Client: Which surface of the target does this antibody Fv cover?

Consultant: On this putative bacterial pterin-4-alpha-carbinolamine dehydratase, it covers a stretch of helix, neighboring strands with the turn between them, and a patch of mixed charge. Every structure and binding verdict here comes from computation, not from experiment.

Client: The target sequence is: MRRRILLSGLAVTGLMGATANGANANNGKLNPQQLAQIVPQGWQVIAGKKLSREFKFKDFVQAFGFMTKVGIAAEKLEHHPEWLNIYNSVSIDLTTHDAGGITSLDIELATKINALL

The starting binder is: VH: EVQLQESGPSLVKPSQTLSLTCSVTGDSITSDDWSWIRKFPGNKLEYMGYIDYDGSTYYHPSLKSRISITRDTSKNQYYLQLNSVTTEDTATYYCASLRKFVWGAGTTVTVSS VL: DIVLTQSPATLSVTPGDSVSLSCRASQSVANQLHWYQQKSHESPRLLIKYANTLESGIPSRFSGSGSGTDFTLSINSVETEDFGMYFCQQTVSLNVTFGGGTKLEIK

Predicted starting complex, target first:
Amino acid sequence: MRRRILLSGLAVTGLMGATANGANANNGKLNPQQLAQIVPQGWQVIAGKKLSREFKFKDFVQAFGFMTKVGIAAEKLEHHPEWLNIYNSVSIDLTTHDAGGITSLDIELATKINALL
Amino acid sequence: EVQLQESGPSLVKPSQTLSLTCSVTGDSITSDDWSWIRKFPGNKLEYMGYIDYDGSTYYHPSLKSRISITRDTSKNQYYLQLNSVTTEDTATYYCASLRKFVWGAGTTVTVSS
Amino acid sequence: DIVLTQSPATLSVTPGDSVSLSCRASQSVANQLHWYQQKSHESPRLLIKYANTLESGIPSRFSGSGSGTDFTLSINSVETEDFGMYFCQQTVSLNVTFGGGTKLEIK
């Protein structure tokens, strides 16, 4: 069984964003100033709680293949998306429930998902 | 196509509880996050909070002591309850999906004696 | 809270004029800035999402630009159906906020 990984790269990102007024990464949650600097291209921040993005593909096979690649990336990070697939559409939400918001893990997974396109 | 429709009273007396219903069609309320937003006289918009697909809620800090957002998945509806209203709560209330950028038609509520 | 300041408050124009509406954020919102139109007795209508992405079905005379703190909605050659209120919205914070609006009215 793999241990739940708090990625060491998170500390660097957290340090860049932890300069804001007491909105620190104590539970890993990013504040609005940190989010504004590091939100990956194409992702929406929903009320500071979730990163969200919708993907459309040619058909179901392409959508399912994409989800399989995302699943592999998510498992390696031990951080998993909340998502919905309808035919050629995949909607992905990323949040860290224990933190009550968005952490560096969500940012990292969103970045890896973008690279799979 | 998702559609949202607010319903409830148009007049509420001060100190009472404002209760509104949002009826959602074209999508399941468990497949998205659903918000309440209000527009005051003078066109100022205020985000009130949301209920997400699993029933977790977020409330604007200024309303946190008075607001409750709930849902009934069997009716595909979600609800706003705002306690202890004053005339400053007079507004047009909208239900909305921030993810889909879709708003209901709005319902105007006047708080008056 | 992230304050969105829209200017001007009112813009009086003749159909055919080209206009720019400003939205300034009190701190960076990256590209998480959206523009809506609202006509009297109607719900808000999305025009531009993510600062510069035109929503499907919105006329190409609308465009958005900017990032970070300074954003502009441009309307090239205003048409009579464009009169109404325009709002910006940021979604980067837990406390989602809106600008105070710009009223576009006929001169």

Consultant: Numbering runs sequentially along each chain, not by an antibody scheme. Binder residues carry VH or VL; all others are the target's. Each step is compared with the template, the best design so far.

Client: What does VH Tyr50→Met/VH Asp52→Tyr/VL Ala30→His/VL Gln32→Val do?

Consultant: It is computed to be strongly unfavorable, leaving no reliable pose. In the template, VL Gln32 hydrogen-bonds to the Trp43 and Val45 backbone, which valine's side chain cannot do. VH Tyr50 lies against Ala47 and Lys49, VL Ala30 meets Ala36, and VH Asp52 grazes Lys50, so the blame may be shared.

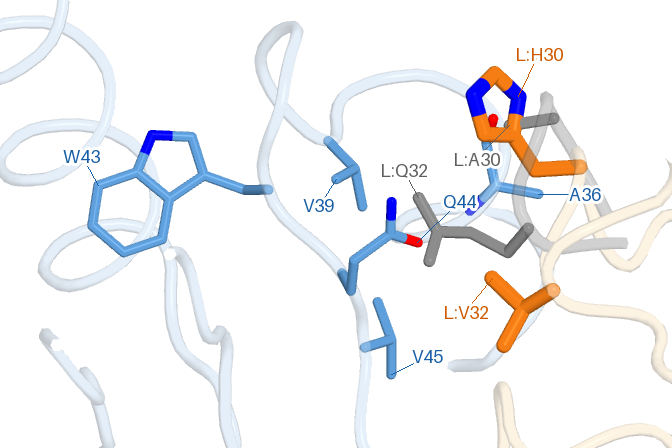
VL Gln32→Val/VL Ala30→His near Ala36, Trp43 and Val45, with old side chains gray, new ones orange and target residues blue. Dashes in these pictures mark polar contacts in a single prediction; only those that persist from model to model count as bonds in the text.

Client: And VH Leu98→Tyr?

Consultant: That swap is also computed to be very unfavorable. This CDR-H3 leucine bonds to Gln44 through its backbone. Tyrosine could too, so its bulk may be the trouble, but the variant's placement is too uncertain to tell.

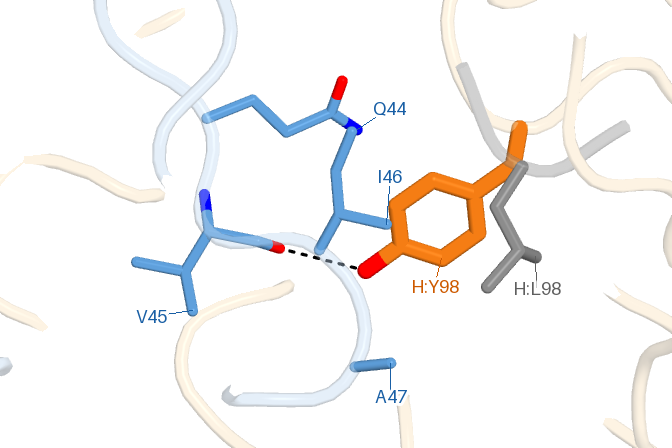
VH Leu98→Tyr beside Gln44, Ile46 and Ala47.

Client: What about VH Phe101→Leu/VL Val29→Thr/VL Ser93→Arg?

Consultant: The prediction is heavily unfavorable, with no dependable complex. The first two positions only brush Gln44 and Ala36, respectively, whereas VL Ser93 rests on Pro32 and pairs backbones with Gly48. Arginine might crowd that spot, though no swap is isolated.

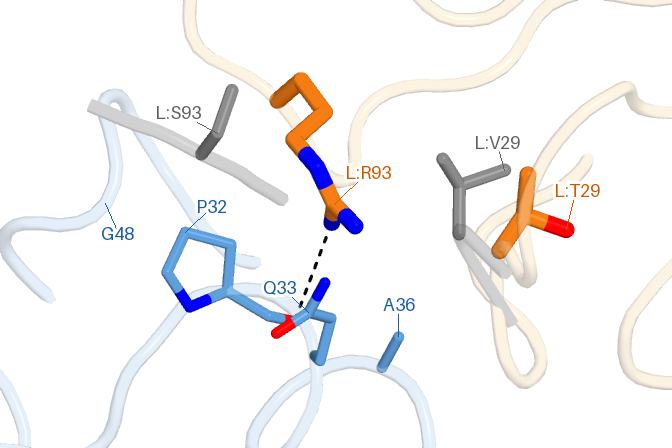
VL Ser93→Arg/VL Val29→Thr near Pro32, Ala36 and Gly48.

Client: How does VH Arg99→Ser fare?

Consultant: It is computed to be sharply unfavorable. Arginine lies on Ile46, hydrogen-bonds to Ser52 and forms a salt bridge with Asp93, despite nearby Lys50's like charge. The variant cannot be placed confidently; serine is probably too short to replace those contacts.

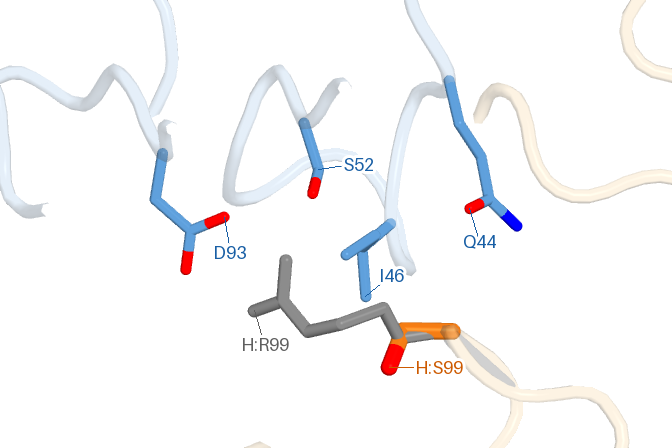
VH Arg99→Ser laid onto the earlier design's pose, near Ile46, Ser52 and Asp93.

Client: And VL Leu94→Gln?

Consultant: This is computed to be favorable and becomes the template. Leucine's packing against Ala47, Gly48 and Lys49 gives way to a hydrogen bond with Lys29, suggesting that this CDR-L3 position suits a polar tip.

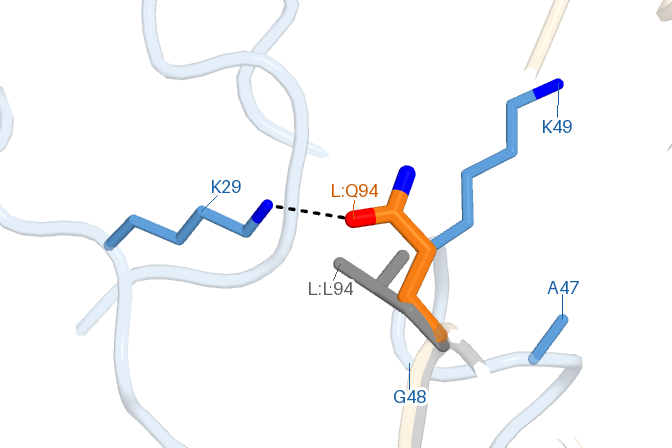
VL Leu94→Gln among Lys29, Ala47, Gly48 and Lys49.

Client: What comes of VH Arg99→His/VL Tyr50→Trp/VL Thr91→Asn?

Consultant: The step is computed to be unfavorable. Histidine contacts Ile46 and Ser52 but lacks the Asp93 salt bridge. Both VL replacements preserve their hydrogen bonds, to Gln44 and the target backbone, so the missing bridge is the likeliest cause.

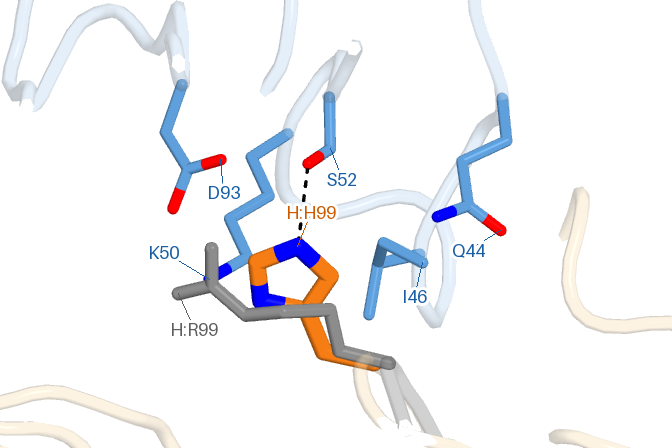
VH Arg99→His near Ile46, Ser52 and Asp93.

Client: And VH Leu98→Ser?

Consultant: It is computed to be neutral, and the template stays. Leucine now only skims Gln44, Ile46 and Ala47; serine skims Ile46. Hydrogen bonds from VL Tyr50 to Gln44 and VL Ser93 to Gly48 disappear without evident cost.

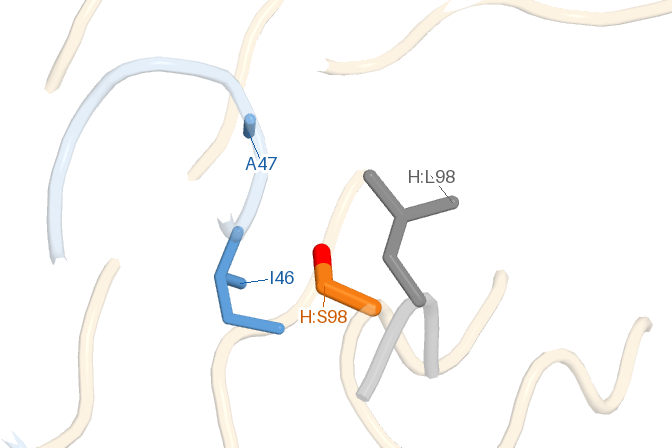
VH Leu98→Ser beside Ile46 and Ala47.

Client: What does VL Val92→Leu do?

Consultant: The computed effect is favorable, so it is carried forward. Valine rests only on Leu35, while leucine also reaches Pro32, Ala36 and Val45 and bonds backbone to backbone with Gly48. It apparently fills this hydrophobic patch more fully.

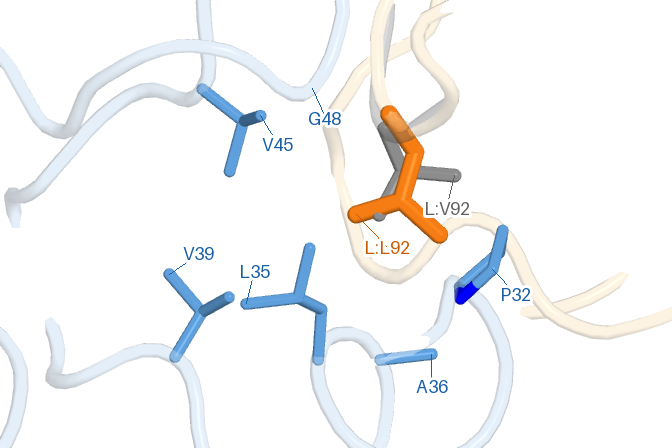
VL Val92→Leu among Pro32, Leu35, Ala36 and Val45.

Client: How about VH Tyr53→Leu/VL Thr91→Ser/VL Gln94→Trp?

Consultant: Together they are computed to be unfavorable. Leucine forfeits tyrosine's hydrogen bonds to Glu82 and His97. Serine holds Val45 but loses backbone bonds to Ala47 and Gly48. Tryptophan merely leans on Lys29, where glutamine bonds to both Lys29 and the Gly100 backbone. Any of these losses could matter.

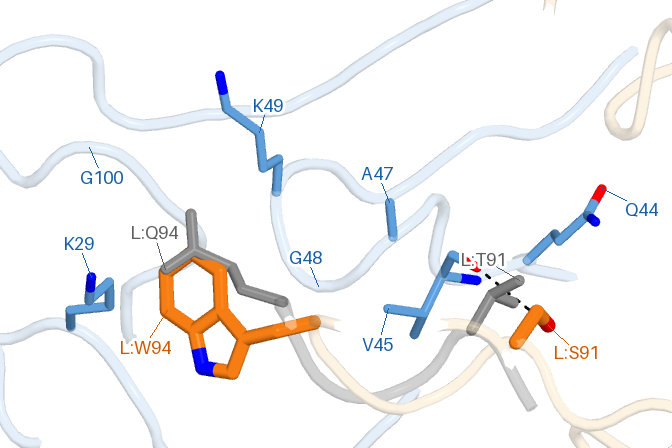
VL Thr91→Ser/VL Gln94→Trp near Lys29, Val45, Gly48 and Gly100.

Client: And VH Arg99→Tyr?

Consultant: On this template it is computed to be unfavorable. Tyrosine still covers Ile46 and hydrogen-bonds to Lys50 and Asp93, but that seemingly fails to repay the lost salt bridge and Ser52 bond.

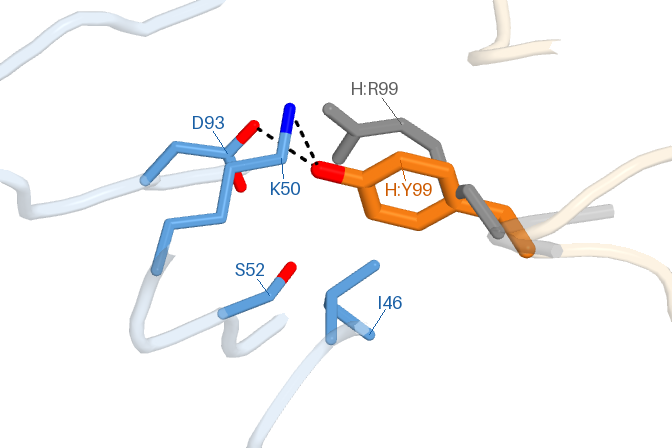
VH Arg99→Tyr with Ile46, Lys50, Ser52 and Asp93.

Client: What of VH Tyr53→Phe/VH Arg99→Asn/VL Val29→Thr/VL Ala30→Gly?

Consultant: Again the prediction is unfavorable. Phenylalanine stays against Glu82 but has no hydroxyl for bonding to it or His97. Asparagine bonds to Lys50, abandoning Ile46, Ser52 and Asp93. Glycine loosens the contact with Ala36, which threonine, like valine, hardly reaches. The individual costs cannot be separated.

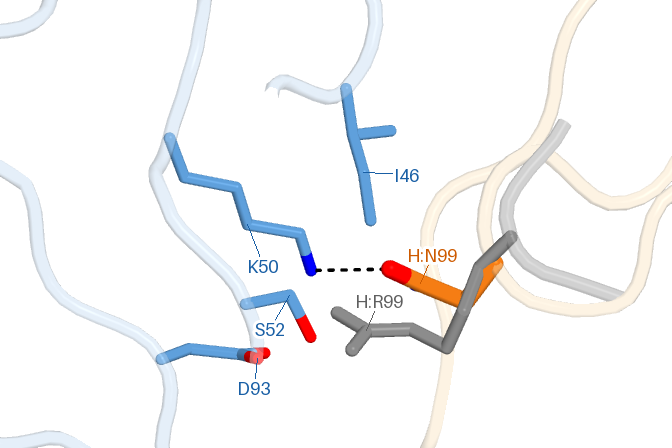
VH Arg99→Asn with Ile46, Lys50, Ser52 and Asp93.

Client: And VL Leu92→Thr?

Consultant: That is computed to be strongly unfavorable, and no trustworthy pose remains. A short, polar side chain presumably cannot replace leucine across Pro32, Leu35, Ala36 and Val45.

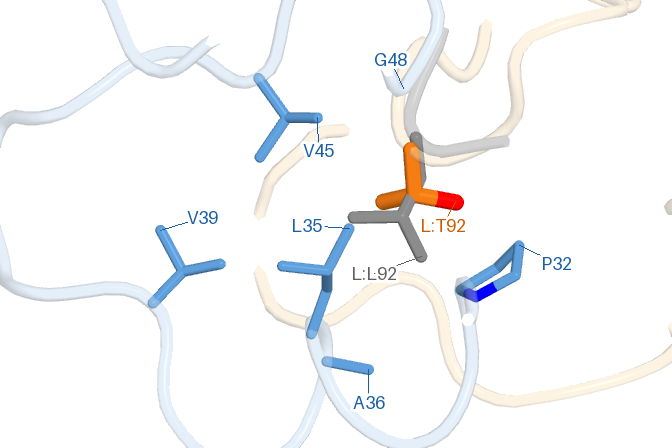
VL Leu92→Thr near Pro32, Leu35, Ala36 and Val45.

Client: How does VH Tyr53→Lys/VH Ser56→Asp/VH Tyr58→Asn fare?

Consultant: This CDR-H2 step is computed to be favorable, and all three swaps enter the template. Lysine trades hydrogen bonds with Glu82 and His97 for salt bridges with Glu82 and Asp93, while VH Asp52 gains one with Lys50. The new aspartate scarcely meets His97, and VH position 58 still has no steady contact. Charge pairing plausibly outweighs the like charges now near Lys50 and Glu82, though no swap earns sole credit.

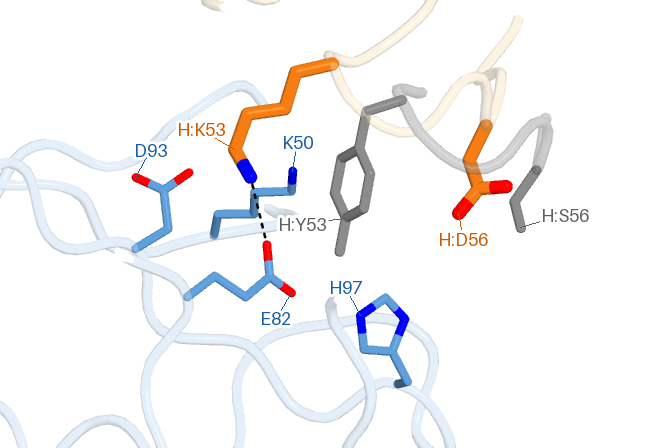
VH Tyr53→Lys/VH Ser56→Asp near Lys50, Glu82, Asp93 and His97.

Client: And VH Lys53→Asn/VL Thr91→Phe/VL Ser93→Glu?

Consultant: The computed result is very unfavorable. Asparagine gives up lysine's salt bridges. Phenylalanine sits against Ile46 and Ala47 but loses threonine's bond to the Val45 backbone, while glutamate stays on Pro32. Other contacts with Lys50, Gln44 and Leu35 also vanish, suggesting widespread disturbance.

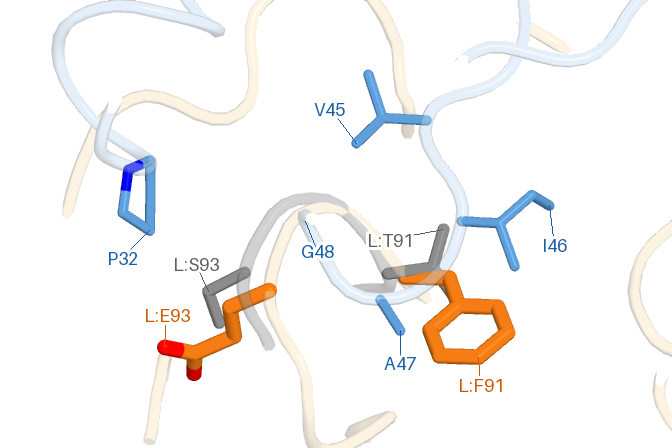
VL Thr91→Phe/VL Ser93→Glu near Pro32, Val45, Ile46 and Ala47.

Client: What about VH Asn58→Tyr/VL Asn31→Ser/VL Gln94→Leu?

Consultant: It is computed to be unfavorable by a wide margin. Leucine drops the Lys29 hydrogen bond and only grazes Ala47 and Gly48, and VH Asp52 loses its bridge to Lys50. The other two positions make no steady contact before or after.

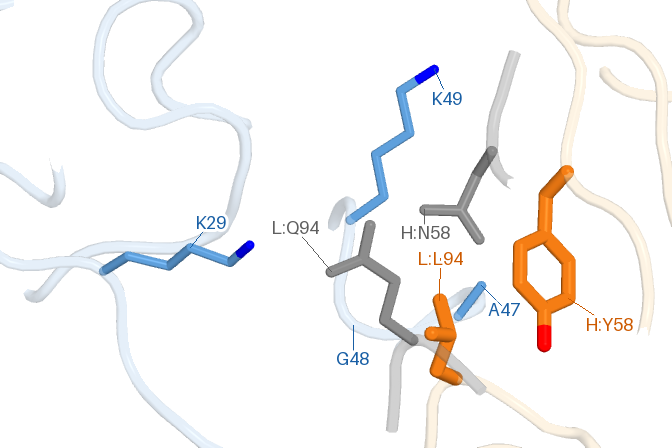
VL Gln94→Leu/VH Asn58→Tyr, shown with Lys29, Ala47, Gly48 and Lys49.

Client: And VL Asn31→Ser alone?

Consultant: The prediction is essentially unchanged, so the template stands. Neither residue engages the target, which points to the other swaps for the previous step's loss.

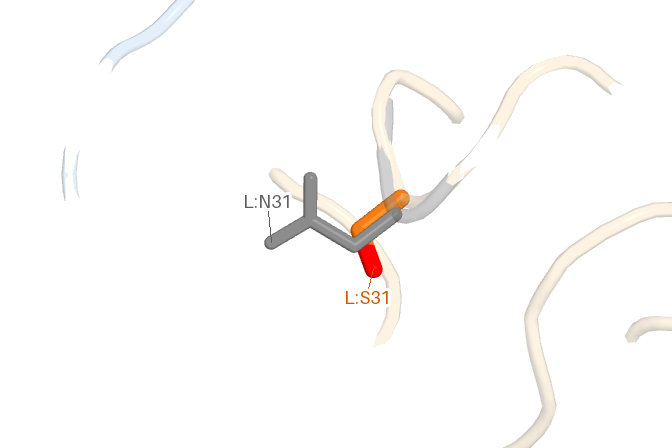
VL Asn31→Ser, with no target residue close enough to draw.

Client: What does VH Arg99→Tyr/VL Asn31→Ser/VL Asn52→Ser/VL Leu92→Ile do?

Consultant: It is computed to be favorable, and all four are kept. Tyrosine lies against Ile46 and Asp93 and hydrogen-bonds to the latter, replacing arginine's salt bridge and Ser52 bond while removing a positive charge beside Lys50. Isoleucine retains Leu35 and Ala36 but not Pro32 or Gly48, the serines make no steady contact, and VH Lys53 loses its Glu82 bridge. These contacts do not clearly explain the gain. Perhaps arginine is dispensable now that VH Lys53 pairs with Asp93.

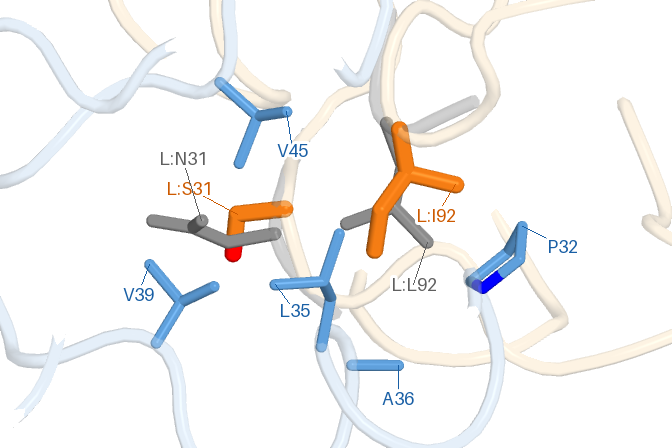
VL Leu92→Ile/VL Asn31→Ser, shown with Pro32, Leu35, Ala36 and Val45.

Client: Which design is best overall?

Consultant: That one, predicted to be far more favorable than the start: VH: EVQLQESGPSLVKPSQTLSLTCSVTGDSITSDDWSWIRKFPGNKLEYMGYIDKDGDTNYHPSLKSRISITRDTSKNQYYLQLNSVTTEDTATYYCASLYKFVWGAGTTVTVSS VL: DIVLTQSPATLSVTPGDSVSLSCRASQSVASQLHWYQQKSHESPRLLIKYASTLESGIPSRFSGSGSGTDFTLSINSVETEDFGMYFCQQTISQNVTFGGGTKLEIK

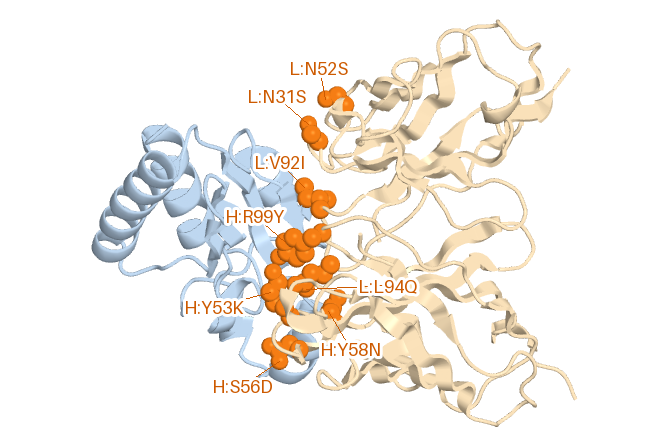
The whole final complex, target pale blue and binder pale orange, with side chains that differ from the start as orange spheres.

Client: So what does this target want from a binder?

Consultant: The predictions favor a sizable aliphatic residue, leucine or isoleucine, at VL 92 against Leu35 and Ala36, and glutamine at VL 94 to reach Lys29. The favored designs keep VL Gln32 and VL Thr91 bonded to the backbone around Val45, though neither is varied alone. In the charged patch, they pair VH aspartates with Lys49 or Lys50 and give Asp93 a positive partner, VH Arg99 or VH Lys53. Tyrosine at VH 99 appears in a favorable step only with that lysine present.

The predictions argue against threonine at VL 92, leucine at VL 94, tyrosine at VH 98, and shortening VH Arg99 while it provides the only salt bridge to Asp93.